The starting design was a 63-residue minibinder against an exosome subunit from Pyrobaculum. Its first helix lay across the target's β-sheet, and its first strand paired with the sheet's edge.

Target sequence: MRCRYVEISVIIHATESLERVLEALRNFFGPLPIVVEVYEGHHGNPIYLATSYVEDCDGLLDKLCAAFSREVPASRGEGEGLYYLRLDKQALARGQVRAVDHDDVVRLKIRTKGDLCTG

Starting binder: MFKNLSKEDLEEIKKILKVILERYKNGEFKKGRVVKMYAKLKNENGDYAEGYFKLKDLEKLIK

In the helix, binder I13, I16, L17 and I20 gathered around target V35, while binder R23 and Y24 made polar contacts with target E37. Binder residues 33–40 ran alongside target I34–E40, joined by backbone hydrogen bonds. All structures and binding outcomes here were computed, not measured. Each candidate was made from, and compared with, the parent sequence, meaning the best design up to that point.

## Candidate 1: M1S, R33S, K40S

Binder M1 had no stable target contact, and R33 shared a backbone bond with target E40. Binder K40 formed a salt bridge with target E19, touched L22 and bonded through its backbone to R26 and I34. The predicted binding outlook was positive, and all three replacements were kept. S40 gave up target E19 and L22 but added a hydrogen bond to R26, while S33 met target Y39. Serine's short hydroxyl may suit this edge, although no replacement was tested alone.

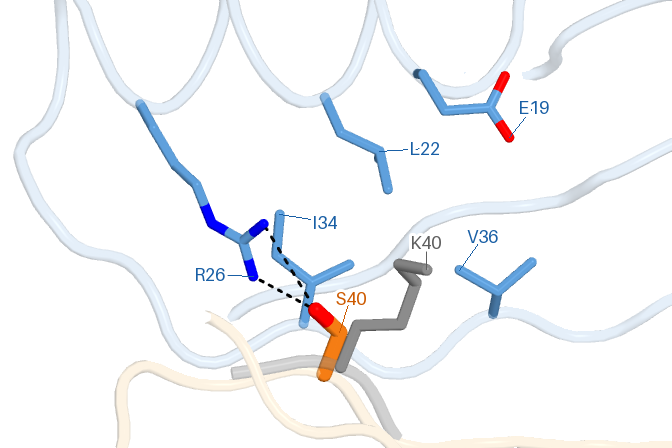
K40S is shown with target E19, L22, R26 and I34, with the old side chain gray, the new one orange and target residues blue. Here and below, any dashes link polar atoms that lie close in one sampled model; a bond that most other predictions lack is treated as absent in the text.

## Candidate 2: V35K, K36E

Binder V35 and K36 both bonded to the backbone of target V38, and rested against target E40 and V38, respectively. The pair was annotated as neutral for predicted affinity and was not kept. K35 gained a salt bridge to target E40, and E36 preserved the old contacts. Backbone pairing probably mattered more here than charge.

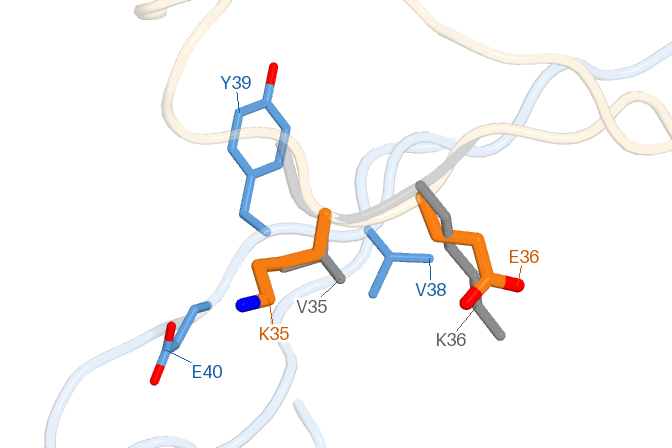
V35K and K36E are shown with target V38, Y39 and E40.

## Candidate 3: L17H, R23Q, F29M

Binder L17 touched target V35, R23 bonded to target E37 and T51, and F29 lay against target Y39 and L49. These replacements were expected to make binding far weaker and were discarded. M29 retained its neighbors, but H17 lost stable contact and Q23 lacked the E37 salt bridge. Losing either the nonpolar contact or the charge pair could have been responsible.

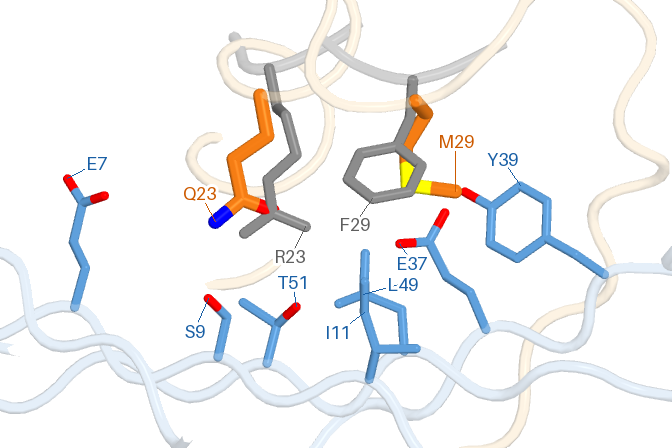
R23Q and F29M are shown with target E37, Y39, L49 and T51.

## Candidate 4: V19A, A39L

Binder V19 sat against target E7 and Y53, while A39 grazed target I34 and V35. The variant was modelled to bind worse and was dropped. A19 scarcely reached its neighbors, L39 gained nothing, and binder I13 left target V35. Reduced helix packing was a plausible cause, though the bulkier leucine could also have contributed.

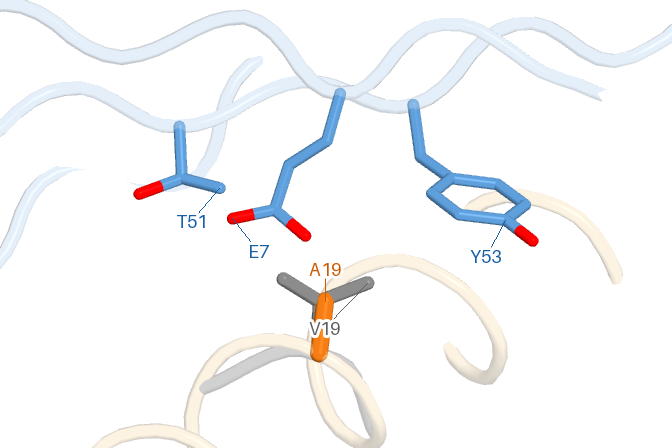
V19A is shown with target E7, T51 and Y53.

## Candidate 5: V35K

Binder V35, beside target E40, was now replaced alone. The computed outlook was neutral, and the parent sequence stood. The salt bridge to target E40 reappeared, but exposed charge pairs often do little more than repay the cost of displacing water.

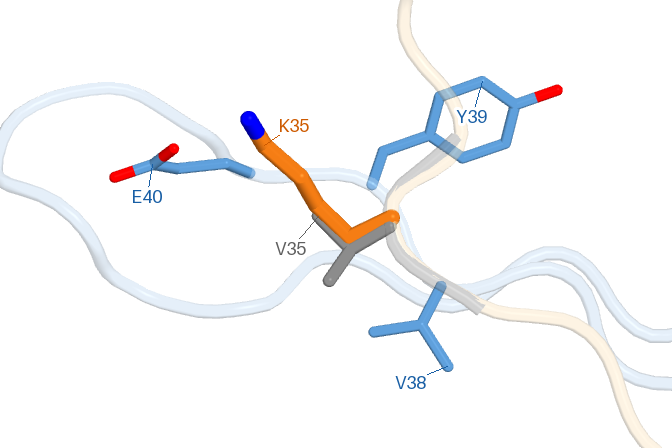
V35K is shown with target V38, Y39 and E40.

## Candidate 6: K36H

Binder K36 lay against target V38 and bonded to its backbone. The predicted annotation was affinity-neutral, and the replacement was not retained. Histidine made the same contacts, suggesting that they did not require lysine.

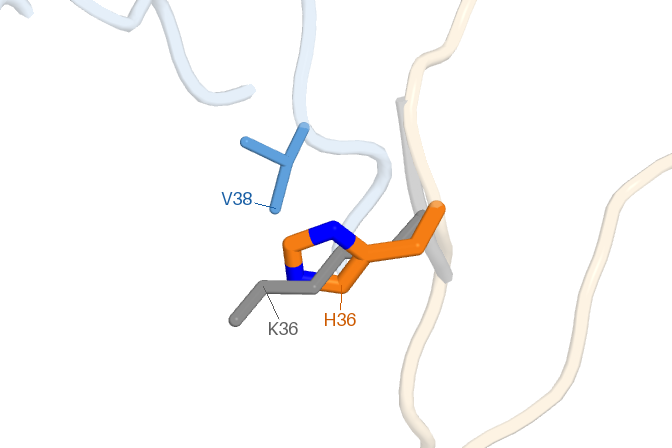
K36H is shown with target V38.

## Candidate 7: V35R, A49V

Binder V35 contacted target V38 and E40, whereas A49, in the binder's second strand, had no lasting target contact. Adding the pair was expected to leave binding about the same, and neither was kept. R35 reproduced valine's contacts and V49 stayed off the interface, consistent with the lack of change.

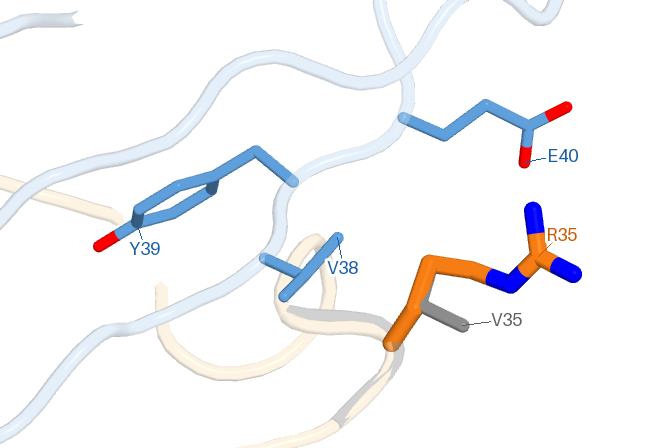
V35R is shown with target V38, Y39 and E40.

## Candidate 8: L41Y

Binder L41, in the first strand, rested on target P33. The variant was predicted to bind better and became the parent sequence. Y41 only brushed target R26 and P33, while binder I13 shifted from target V35 to P33. These contacts did not clearly explain the gain.

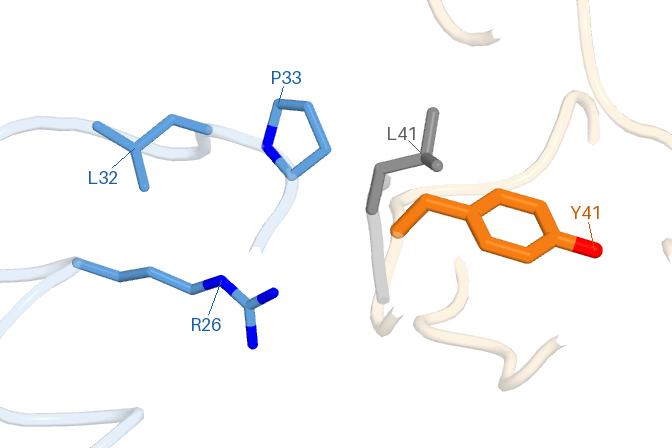
L41Y is shown with target R26, L32 and P33.

## Candidate 9: K36W, Y48Q

Binder K36 paired with target V38, and Y48 leaned on target R26. The predicted outlook was strongly negative, and the pair was rejected. The binder could not be placed reliably, so its contacts were unknown. Tryptophan's bulk or the loss of an aromatic ring beside the arginine might have been responsible.

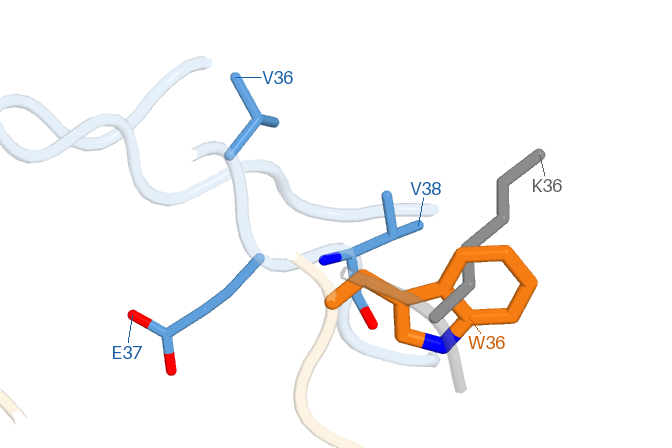
K36W, laid onto the parent's pose, is shown with target V36, E37 and V38.

## Candidate 10: L17E

Binder L17 met target V35 from the helix. The replacement was annotated as sharply reducing predicted affinity and was discarded. No dependable binding arrangement emerged. Together with the candidate containing L17H, this suggested that the position needed a nonpolar side chain, since burying a carboxylate against valine is costly.

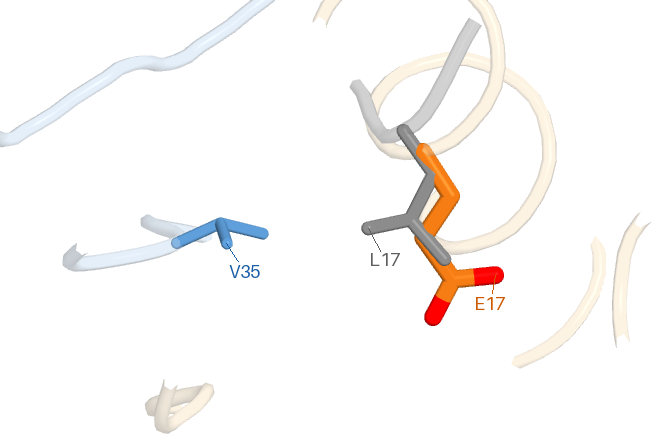
L17E is shown with target V35.

## Candidate 11: I16T, V35N, Y38T

Binder I16 covered target P33, V35, T51 and S52, while binder V35 and Y38 touched target E40 and V36, respectively. These replacements were expected to weaken binding and were not kept. T16 gained a hydrogen bond to the backbone of target Y53 but lost P33. N35 and T38 held their backbone bonds but lost side-chain packing. The new polar bond apparently did not offset the lost surface contact.

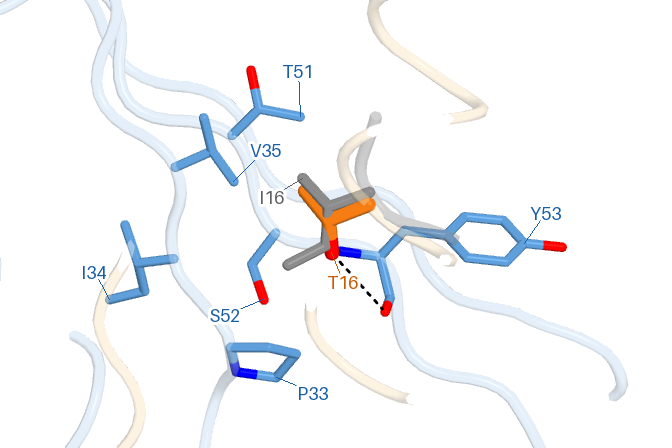
I16T is shown with target P33, V35, T51, S52 and Y53.

## Candidate 12: A39K, S40N

Binder A39 lightly touched target I34 and V35, and S40 hydrogen-bonded to target R26 and I34. The variant was modelled to bind far worse and was dropped. K39 found no stable partner, N40 bonded to target L32 instead, and binder V35 lost its backbone bond to target V38. Disturbed strand pairing was the likely cause, attributable to either replacement or both.

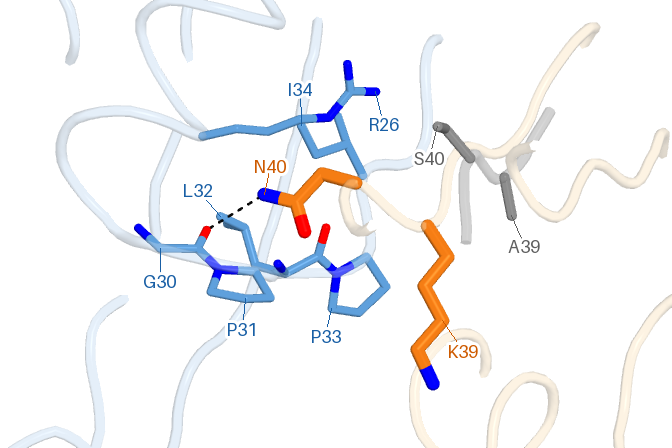
S40N and A39K are shown with target R26, P31, L32 and I34, with the old binder laid onto the new pose.

## Candidate 13: F29T, K36E

Binder F29 reached from a loop to target Y39 and L49, and K36 adjoined target V38. The computed outlook was positive, and both replacements were carried forward. T29 only skimmed its neighbors and E36 kept lysine's contacts, leaving the gain unexplained. K36E had been neutral alongside V35K, but on a different parent sequence, so neither replacement could be credited alone.

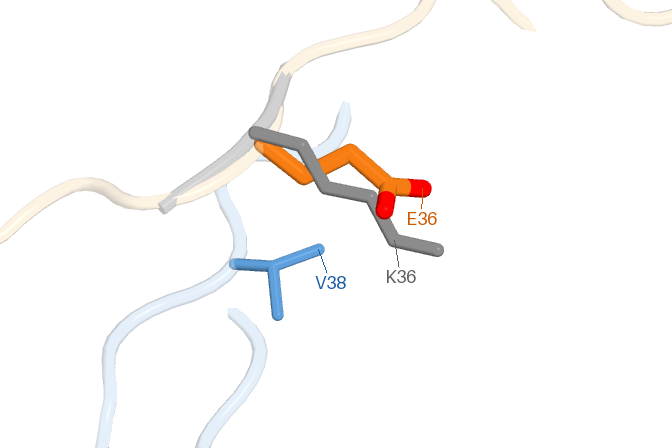
K36E is shown with target V38.

## Candidate 14: L5V, D9R

Binder L5 had no persistent target contact, and D9, early in the helix, grazed target P33. The predicted annotation was affinity-enhancing, and both were kept. V5 remained off the interface, while binder R9 and Y41 settled against target P33. Fuller coverage of that proline may have helped, though an indirect effect of V5 remained possible.

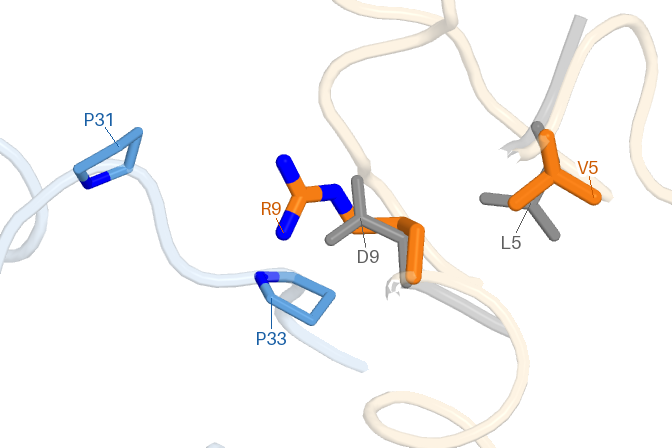
D9R and L5V are shown with target P31 and P33.

## Candidate 15: I20V, K56E

Binder I20 touched target V35, E37 and T51, whereas K56, in the second helix, lay outside the interface. The pair was expected to make little difference to binding and was not adopted. V20 kept only target T51, but binder R23 gained a salt bridge to target E7, and binder Y24 and T29 engaged target Y39. These changes may have balanced out.

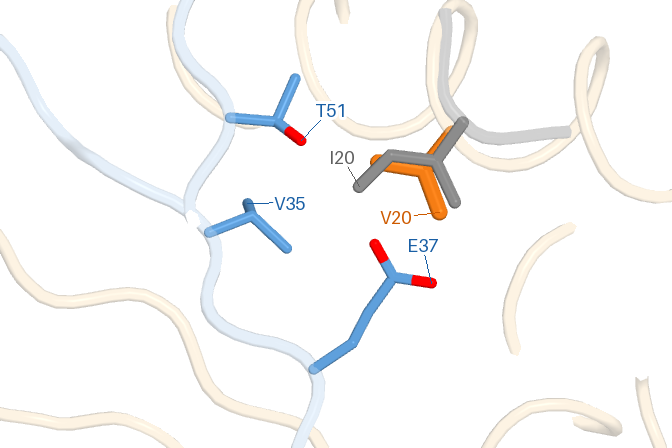
I20V is shown with target V35, E37 and T51.

## Candidate 16: R9H, E12P

Binder R9 and E12 both rested against target P33. The variant was predicted to bind worse and was set aside. Binder H9 and I13 lost that contact, and P12 hardly maintained it. Histidine's shorter reach or distortion of the helix by proline could have uncovered the site.

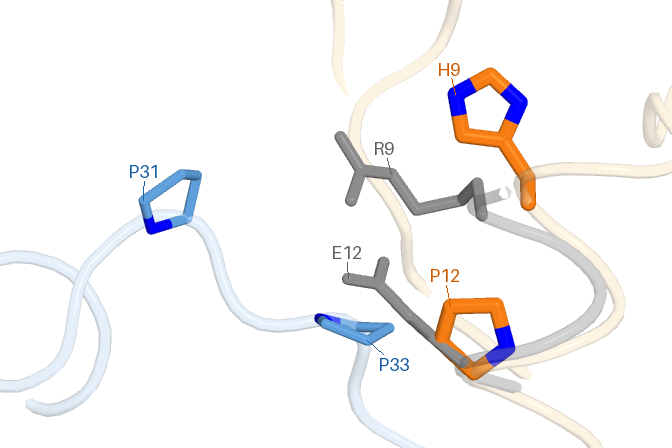
R9H and E12P are shown with target P31 and P33.

## Candidate 17: V35K, N45D

Binder V35 lay against target V38, and the binder's loop residue N45 had no stable target contact. The predicted outlook was neutral, leaving the parent sequence unchanged. D45 stayed off the interface, and K35 again formed a salt bridge with target E40 without evident benefit.

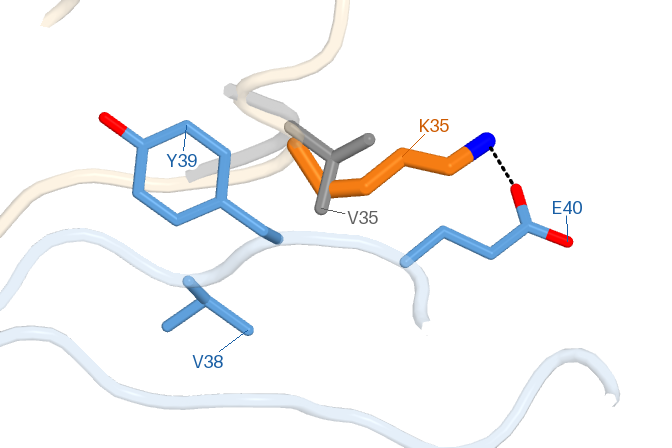
V35K is shown with target V38, Y39 and E40.

## Final design and target preferences

Candidate 14 was the best overall. It carried M1S, L5V, D9R, F29T, R33S, K36E, K40S and L41Y, and was predicted to bind far better than the start, with a confidently modelled interface.

Final binder: SFKNVSKERLEEIKKILKVILERYKNGETKKGSVVEMYASYKNENGDYAEGYFKLKDLEKLIK

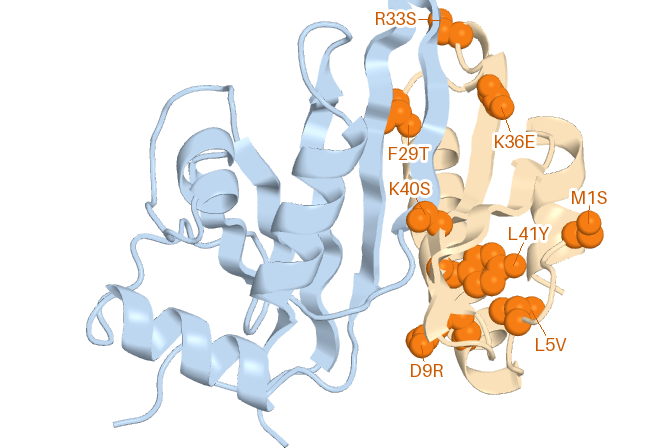
The final complex is shown with the target pale blue, the binder pale orange and side chains that differ from the start as orange spheres.

The predictions favored a helix presenting nonpolar I16, L17, V19 and I20 to the patch around target V35, T51 and Y53, with valine tolerated at binder position 20. At the rim, binder K15, R23 and Y24 made polar contacts with target E55, T51 and E37, respectively. Binder R9, E12, I13 and Y41 supplied side chains long enough to surround target P33.

They also favored intact pairing between binder positions 35–40 and the target's edge strand, with small residues at binder 39 and 40, binder Y38 against target V36, and binder Y48 beside target R26. Binder positions 35 and 36 accepted several charged or polar residues, but a salt bridge to target E40 brought no predicted gain. The clearest thing to avoid was a negative charge at binder 17. Combined replacements also argued against proline in the helix, smaller side chains at binder 16, 19 or 23, larger ones at 39 and 40, and K36W together with Y48Q.